# Designing a minibinder for coatomer subunit delta

The target is coatomer subunit delta from Dikarya.

Target sequence: MVVLAASICTKGGKPVISRQFREMPRSRIDRLLTSFPKLIPANSQHTSIEAQDVCYVYQLLEDLYILLITNKGSNILQDIDTLHLFVS

Starting binder sequence: MKARTFKIIAKFVQFFDFTDDEGDFYLYDDDDDDDFTATVYVIGNTIVVVLRSPNGDEARAVFSDGKFYIETDNEELFRRAARIVKRLLQ

Backbone model:
Amino acid sequence: MVVLAASICTKGGKPVISRQFREMPRSRIDRLLTSFPKLIPANSQHTSIEAQDVCYVYQLLEDLYILLITNKGSNILQDIDTLHLFVS
Amino acid sequence: MKARTFKIIAKFVQFFDFTDDEGDFYLYDDDDDDDFTATVYVIGNTIVVVLRSPNGDEARAVFSDGKFYIETDNEELFRRAARIVKRLLQ
Repeated sequence: MVVLAASICTKGGKPVISRQFREMPRSRIDRLLTSFPKLIPANSQHTSIEAQDVCYVYQLLEDLYILLITNKGSNILQDIDTLHLFVS
Repeated sequence: MKARTFKIIAKFVQFFDFTDDEGDFYLYDDDDDDDFTATVYVIGNTIVVVLRSPNGDEARAVFSDGKFYIETDNEELFRRAARIVKRLLQ
């Protein structure tokens, strides 16, 4: 699985819940989650952001974000479909 | 945290509990105290939330077969666990 973690966070960037799917230090997941809100373009309808080491695939759910943190080789269309299924 | 948020948390746990992976569901608290932690585990049909205080005390909230059980000697952790369990099940 190329997905590293999933999370729900507030628009202010505070995580609510997360799950990691790969072995990694908890501090790395926390840093990735802290970095996410700083990368979102204002008023953007983008559903993905490519960072240096990972990609964020995300979707607005009311006043929260649901997001997947993935390896750069991930199939982003499948990850977008996963989020669509979650919010349906 | 709003009740709608807690329903989304329950959906998140149910949705992403689809594999044999042993990764933890980590629940983040809005408190200023960074030492308070809450993790969510799914073990078969059982959901367990473990809360830890700064001094190492724990509370375990176990949900199985529509029943709840909270195990702790710490009164504050019991109250925190009860609030979390109540909100997760709305």

All structures and binding outcomes here are computed predictions, not measurements.

## Step 1

Binder Arg4 forms salt bridges with target Glu62 and Asp63, Phe25 touches target Ile17 and Arg19, and Leu27 also meets Ile17. Do Arg4Ile, Phe25Tyr and Leu27Met strengthen the starting design's binding?

Prediction: No, modelled binding weakens. Tyr25 adds a hydrogen bond to target Arg19 and Met27 keeps its contact, but Ile4 cannot form salt bridges, which may outweigh the gain.

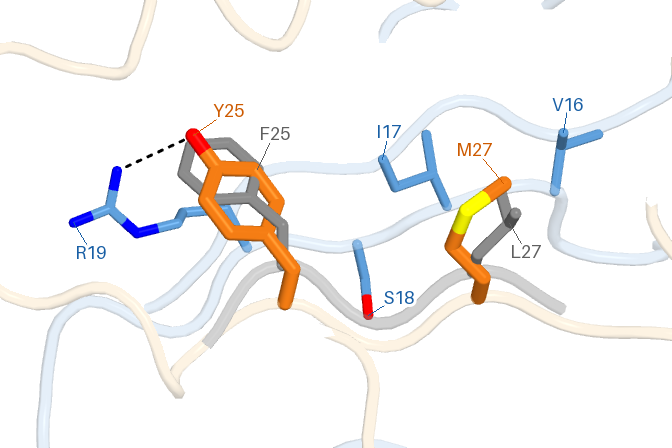
Phe25Tyr and Leu27Met beside target Ile17 and Arg19, with old side chains gray, new ones orange and target residues blue. Each close-up shows one of several predicted models, with close polar atoms joined by dashes; the text follows the consensus of the predictions, so the two can differ.

## Step 2

Binder Phe12 nestles among target residues including Ala6, Ile8, Ile66 and Phe86, while Leu27 touches target Ile17. Do Phe12Tyr and Leu27Phe weaken the interaction?

Prediction: Yes, it is expected to weaken greatly. No reliable bound structure emerges, so contacts offer no explanation, though burying a hydroxyl in a greasy pocket could be costly.

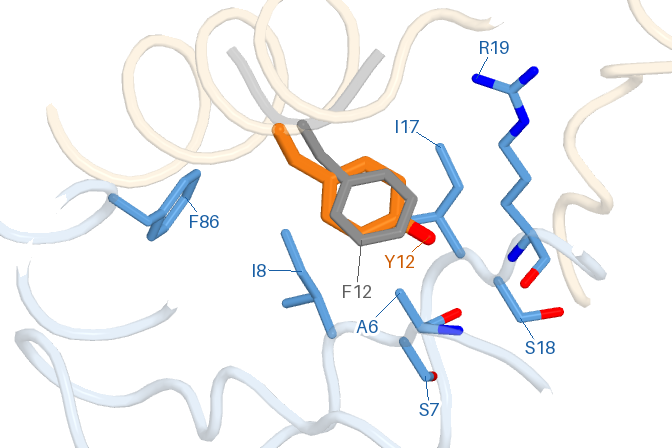
Phe12Tyr among target Ala6, Ile8, Ile17 and Phe86.

## Step 3

Phe15, on the binder's first helix, rests against target Thr82, Leu85 and Phe86; binder Glu58 has no lasting contact. Can I order Phe15Tyr with Glu58Val without losing binding?

Prediction: Yes, binding should improve, and both changes carry forward. Tyr15 stays against target Phe86 and hydrogen-bonds to the Thr82 backbone. Val58 does not engage the target, making the tyrosine the likelier contributor.

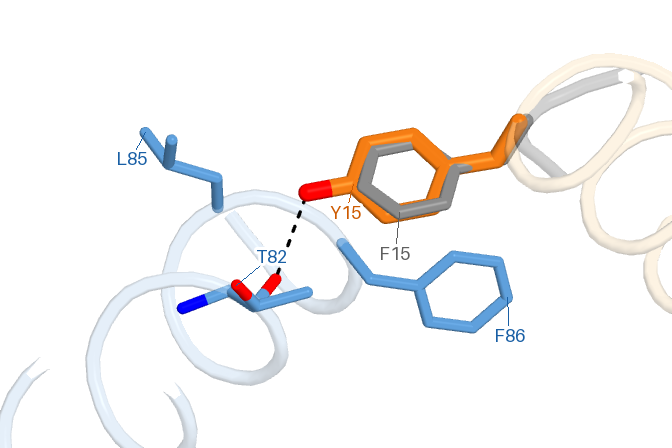
Phe15Tyr beside target Thr82, Leu85 and Phe86.

## Step 4

Binder Tyr15 bonds to target Thr82, Tyr26 lies against target Arg26, and Thr37 grazes that arginine. Tyr15Ile, Tyr26His and Thr37Lys: good idea or bad for binding?

Prediction: Bad idea; computed binding drops. His26 keeps its contacts and Lys37 makes no steady one. Ile15 touches target Leu85 and Phe86 but lacks the ring and hydroxyl, a plausible cause.

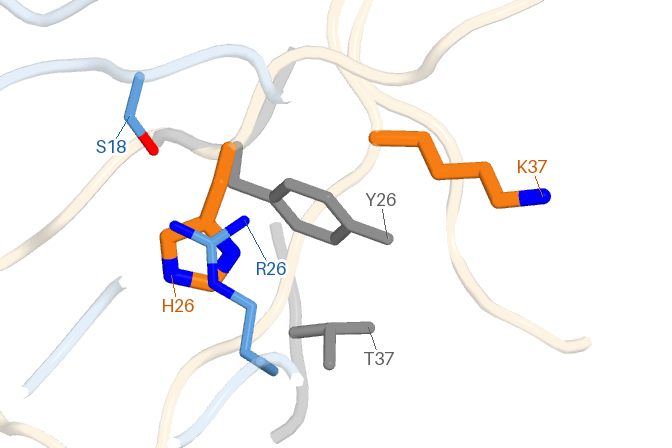
Tyr26His and Thr37Lys near target Ser18 and Arg26.

## Step 5

Binder Thr5 has no steady partner, Asp17 brushes target Arg19, and Phe25 covers target Ile17 and Arg19. Would Thr5Arg, Asp17Asn and Phe25Trp hold the target more firmly?

Prediction: Yes, the modelled hold is firmer, and all three are kept. Arg5 reaches target Leu64, Asn17 hydrogen-bonds to target Arg19, and Trp25 extends over target Ser18. Both broader packing and the new bond may help.

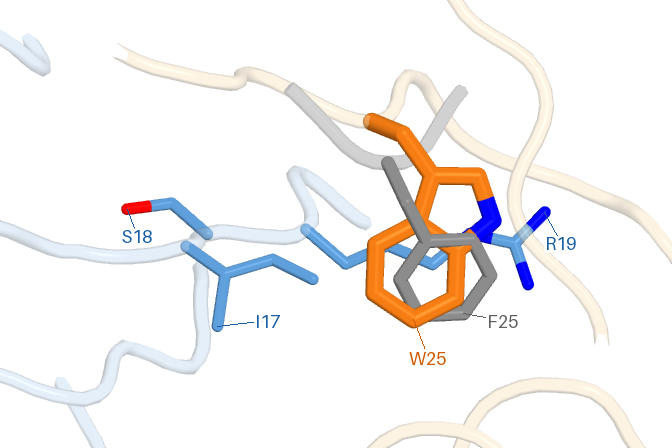
Phe25Trp over target Ile17, Ser18 and Arg19.

## Step 6

Binder Tyr15 now touches target Thr82, Leu85 and Phe86, while loop residue Glu22 skims target Arg19. Do Tyr15Phe and Glu22Thr give stronger binding than the best design so far?

Prediction: No, predicted binding weakens sharply. Phe15 keeps the same neighbours, Thr22 has no stable contact, and binder Asp34 loses its salt bridge to target Arg26. The hydroxyl may matter, but its hydrogen bond is already absent before this step, so local contacts explain little.

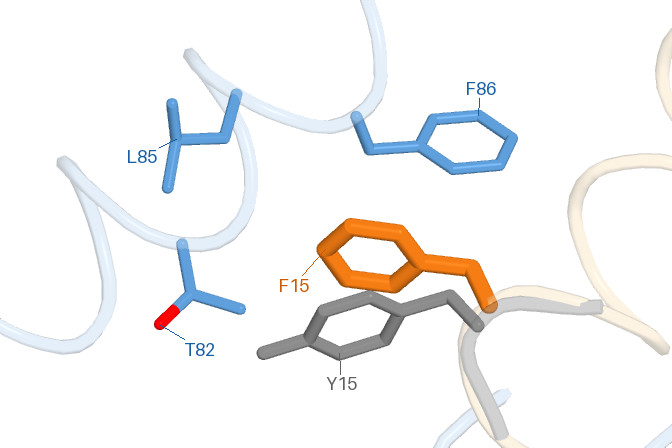
Tyr15Phe against target Thr82, Leu85 and Phe86.

## Step 7

Binder Asn17 hydrogen-bonds to target Arg19. Arg87, on the binder's second helix, bonds to the target's Pro15 backbone and touches its Val16. Do Asn17Trp and Arg87Phe weaken the interaction?

Prediction: Yes, the computed interaction is much weaker. Trp17 finds no steady partner, while Phe87 meets target Thr10 and Val16. That packing probably cannot repay the lost hydrogen bonds.

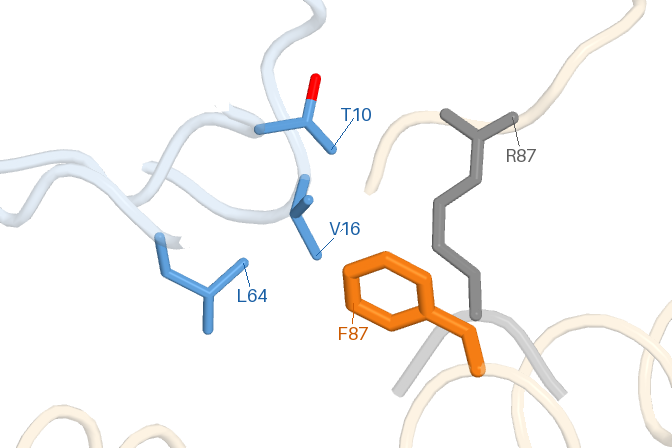
Arg87Phe near target Thr10 and Val16, with the old binder overlaid on the new pose.

## Step 8

Binder Phe12 contacts target Ala6, Ser7, Ile8, Ile17 and Phe86; the binder's terminal Gln90 has no regular partner. Can I order Phe12Met with Gln90Thr without losing binding?

Prediction: Yes, binding should hold steady, though neither change is kept. Met12 retains target Ser7, Ile8 and Phe86, and Thr90 stays uninvolved. A flexible, nonpolar side chain apparently suits this pocket too.

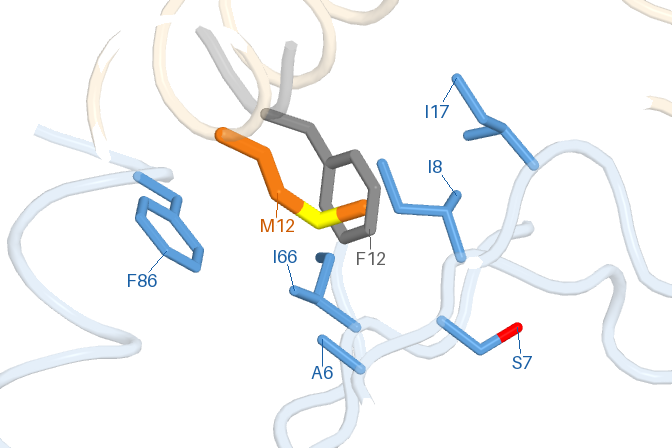
Phe12Met among target Ser7, Ile8, Ile17 and Phe86.

## Step 9

Binder Tyr15 spans target Thr82, Leu85 and Phe86, and Glu22 just reaches target Arg19. Tyr15Leu with Glu22Ala: good idea or bad?

Prediction: Bad idea; modelled binding falls steeply. Leu15 no longer reaches target Thr82, Ala22 has no lasting contact, and binder Asp34 again loses its salt bridge. Leucine may be too short for this patch, although replacing Glu22 could also hurt, as in step 6.

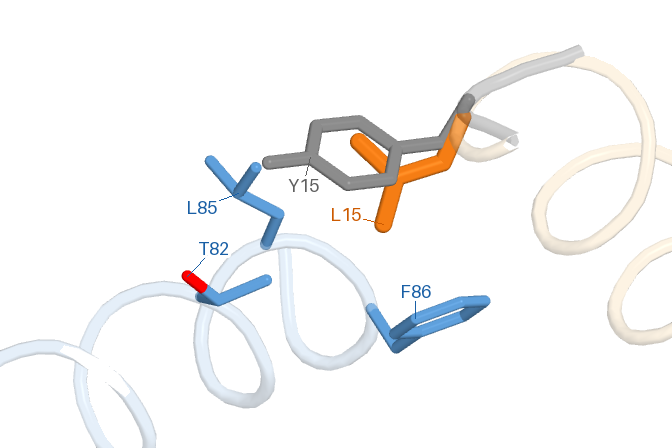
Tyr15Leu beside target Thr82, Leu85 and Phe86.

## Step 10

Binder Arg4 pairs with target Glu62, Phe12 fills the pocket at target Ile8, and Arg87 bonds to target Pro15. Would Arg4Gly, Phe12Tyr and Arg87Lys give a firmer hold?

Prediction: No, a far looser one is expected. The binder sits differently, with Gly4 and Tyr12 disengaged and Lys87 touching only target Val16. The pocket may reject the hydroxyl, and glycine may destabilize the helix.

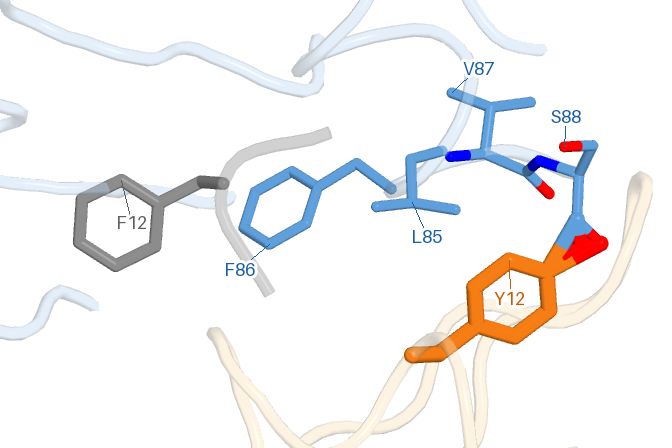
Phe12Tyr with target Leu85 through Ser88, the old binder superimposed on the new pose.

## Step 11

Binder Arg5 leans on target Leu64, and Leu88 on target Val16. Do Arg5Gln and Leu88Phe bring stronger binding?

Prediction: No, computed binding is much weaker. Both contacts survive, and Gln5 adds a hydrogen bond to the target's Glu62 backbone. The contacts do not explain the drop, though losing positive charge beside an acidic loop might.

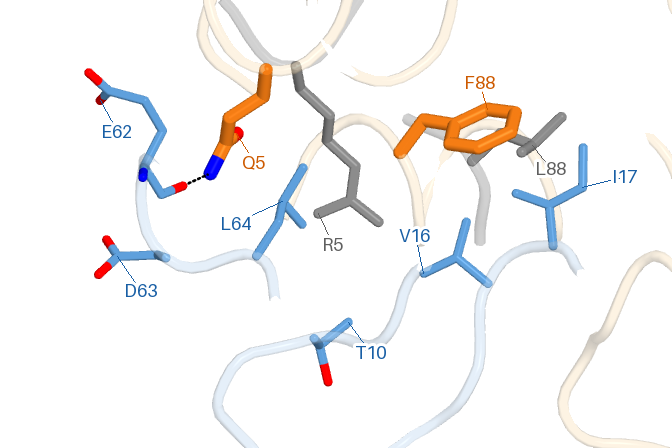
Arg5Gln and Leu88Phe with target Val16, Glu62 and Leu64.

## Step 12

Asp24, on the binder's first strand, pairs backbone to backbone with target Gln20; Asp35, on its second, has no steady contact. Do Asp24Thr and Asp35Val weaken the interaction?

Prediction: No, the modelled interaction tightens, and both changes carry forward. Thr24 keeps the pairing, Val35 meets target Arg26, and binder Arg5 gains a salt bridge to target Asp63. Threonine and valine both favor strands, so they may also steady the binder's sheet.

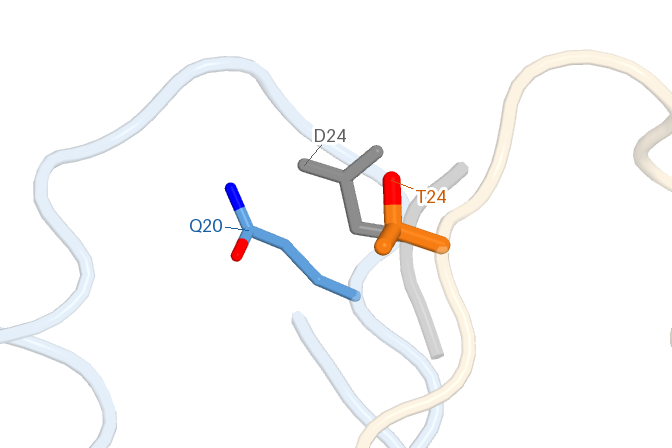
Asp24Thr opposite target Gln20.

## Step 13

Binder Thr19 grazes target Met1, Leu27 touches target Ile17, and binder Ile47 has no regular partner. Can I order Thr19Tyr, Leu27Val and Ile47Leu without losing binding?

Prediction: Yes, binding should stay level, and the best design so far stands. Tyr19 bonds to the target's Met1 backbone and touches its Phe21, Val27 keeps its contact, and Leu47 remains uninvolved. The added contacts seem to contribute little.

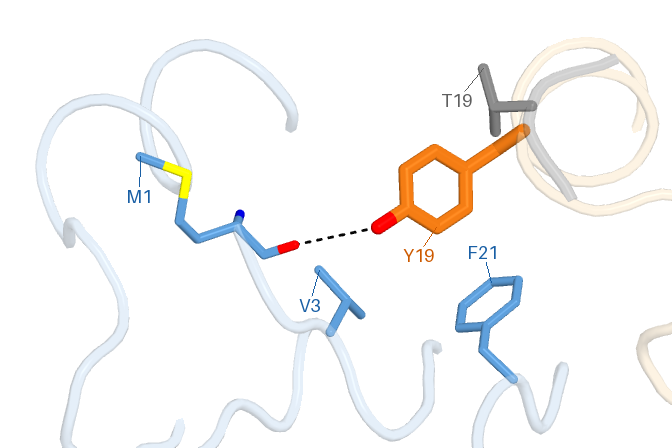
Thr19Tyr near target Met1, Val3 and Phe21.

## Step 14

Binder Tyr26 pairs with the target's Ser18 backbone, hydrogen-bonds to its Gln20 and touches its Arg26. Binder Leu88 covers target Val16 and Ile17. Tyr26Leu with Leu88Lys: good idea or bad?

Prediction: Bad idea; predicted affinity plunges. Leu26 keeps the backbone pairing and reaches target Ile29 but gives up Gln20 and Arg26, while Lys88 loses target Ile17. The missing hydrogen bond and a charge on a nonpolar patch could both hurt.

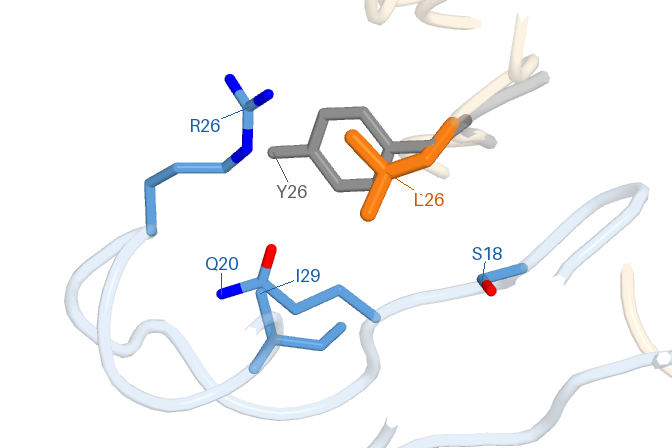
Tyr26Leu among target Ser18, Gln20, Arg26 and Ile29.

## Step 15

Binder Thr19 and Asp21 only brush target Met1 and Arg19, respectively. Would Thr19Tyr and Asp21Pro hold the target more firmly?

Prediction: No, the expected hold is about the same, and neither is kept. Tyr19 rests on target Met1, and Pro21 still just skims target Arg19, suggesting that both positions are tolerant.

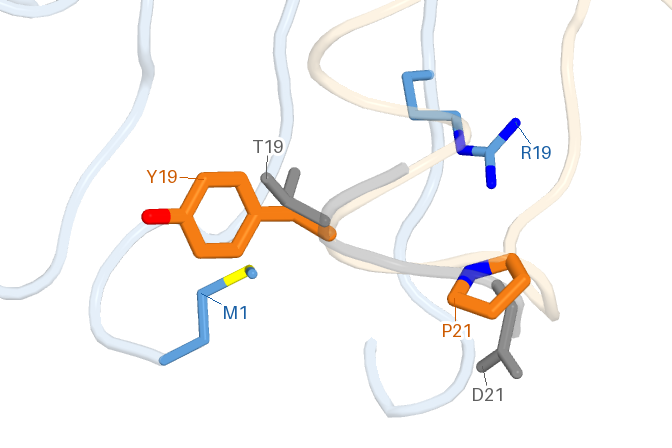
Thr19Tyr and Asp21Pro beside target Met1 and Arg19.

## Step 16

Binder Tyr15 covers target Thr82, Leu85 and Phe86, while Tyr26 engages target Ser18, Gln20 and Arg26. Do Tyr15Leu and Tyr26Phe strengthen binding?

Prediction: No, modelled binding weakens greatly. Leu15 retains only target Phe86. Phe26 touches target Ser18, Gln20 and Ile29 but has no hydroxyl to bond with Gln20. Either loss may matter, and the first echoes step 9.

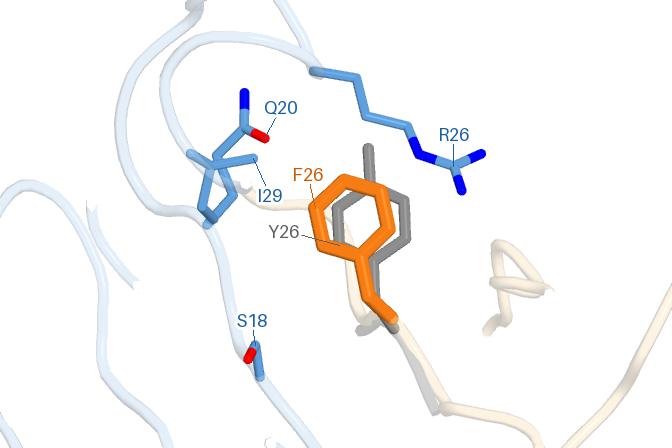
Tyr26Phe among target Ser18, Gln20, Arg26 and Ile29.

## Step 17

Binder Met1 grazes target Glu62, binder Ile8 touches target Leu61, Phe86 and Val87, and Tyr26 bonds to target Gln20. Do Met1Tyr, Ile8Tyr and Tyr26Arg weaken the interaction?

Prediction: Yes, the computed interaction weakens. Tyr1 has no steady partner, and Tyr8 trades target Phe86 and Val87 for a hydrogen bond to target Glu62. The new arginine forms a salt bridge with target Asp30 but sits near the target's own Arg26. Repulsion and lost packing may outweigh the gains.

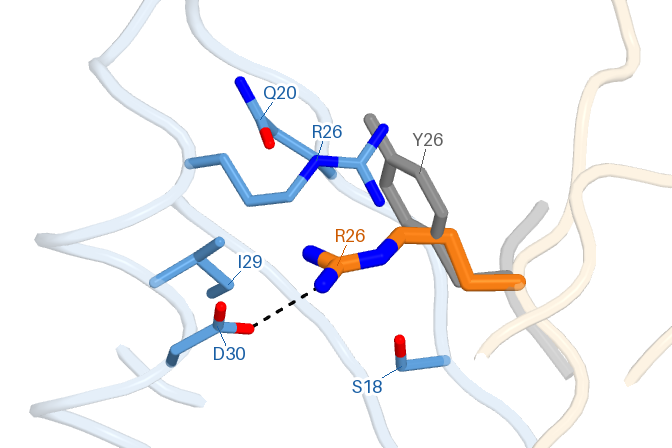
Tyr26Arg near target Gln20, Arg26 and Asp30.

## Step 18

Binder Met1 lightly meets target Glu62, and Thr24 pairs with the target's Gln20 backbone. Can I order Met1Arg with Thr24Met without losing binding?

Prediction: No, binding is expected to drop sharply. Both positions keep their contacts, leaving the cause unclear, though binder Leu88 loses target Val16 and Ile17. Methionine might support the strand less well than threonine.

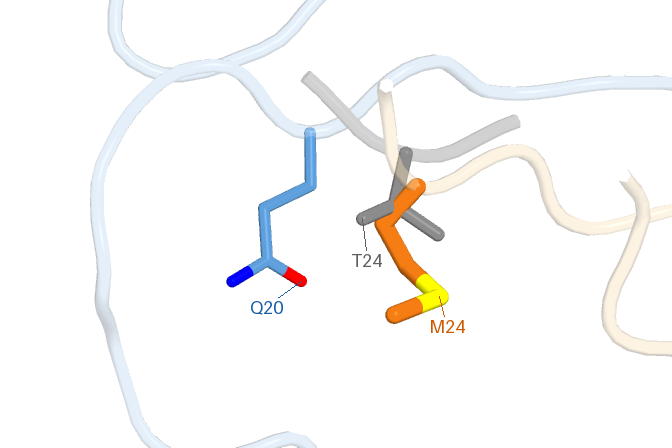
Thr24Met opposite target Gln20.

## Step 19

Binder Tyr15 lies on target Thr82, Leu85 and Phe86, and Trp25 across target Ile17, Ser18 and Arg19. Would Tyr15Ser and Trp25Gln give a firmer hold?

Prediction: No, the predicted hold is far weaker. No dependable pose emerges, but replacing two broad rings with smaller polar groups probably removes important packing.

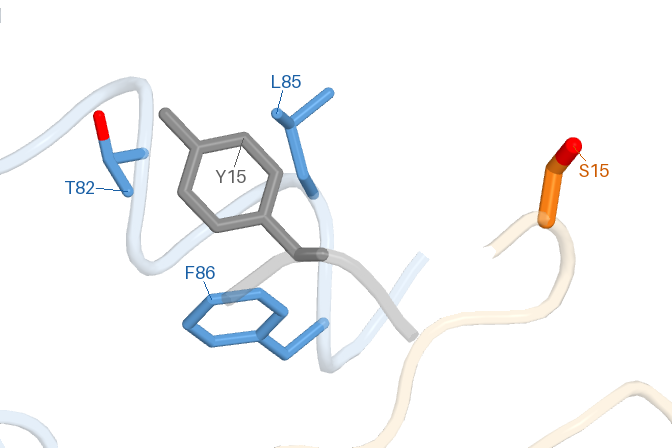
Tyr15Ser beside target Thr82, Leu85 and Phe86, with the variant overlaid on the earlier design's pose.

## The final design

The best design overall comes from step 12 and is predicted to bind far better than the start, with a confidently modelled interface. It carries Thr5Arg, Phe15Tyr, Asp17Asn, Asp24Thr, Phe25Trp, Asp35Val and Glu58Val.

Final binder sequence: MKARRFKIIAKFVQYFNFTDDEGTWYLYDDDDDDVFTATVYVIGNTIVVVLRSPNGDVARAVFSDGKFYIETDNEELFRRAARIVKRLLQ

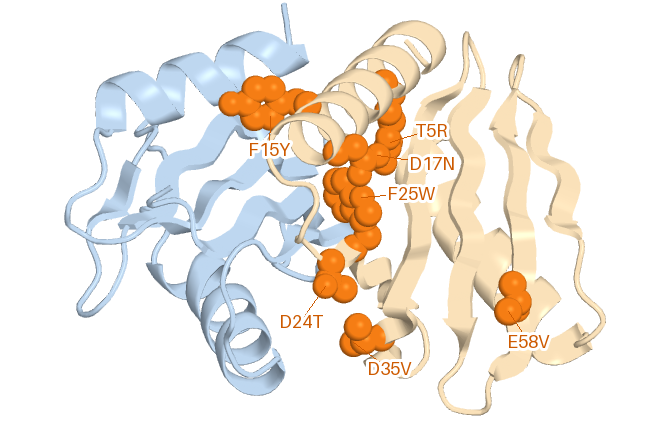
The final complex, with the target pale blue, the binder pale orange and side chains that differ from the start as orange spheres.

## What does this target want from a binder?

Every step combines changes, so single-position preferences are inferences. On the binder's first helix, the predictions favor nonpolar Ile8, Phe12 and Phe16 around target Phe86, with methionine tolerated at 12. They also favor tyrosine at 15, asparagine at 17 to bond with target Arg19, and arginines at 4 and 5 near the target's acidic loop.

The binder's first strand pairs with the target's backbone from Val16 to Gln20. Here the predictions favor Thr24, a broad Trp25, and Tyr26 with both ring and hydroxyl, alongside the unvaried Tyr28 and with Val35 on the next strand. Binder Arg87 and Leu88 add a hydrogen bond and nonpolar cover around target Pro15 to Ile17.

Designs fare worse in the predictions when they put tyrosine at binder position 12, a nonaromatic residue at 15, or positive charge at 26 or 88. Extra contacts from position 19 bring no clear predicted benefit.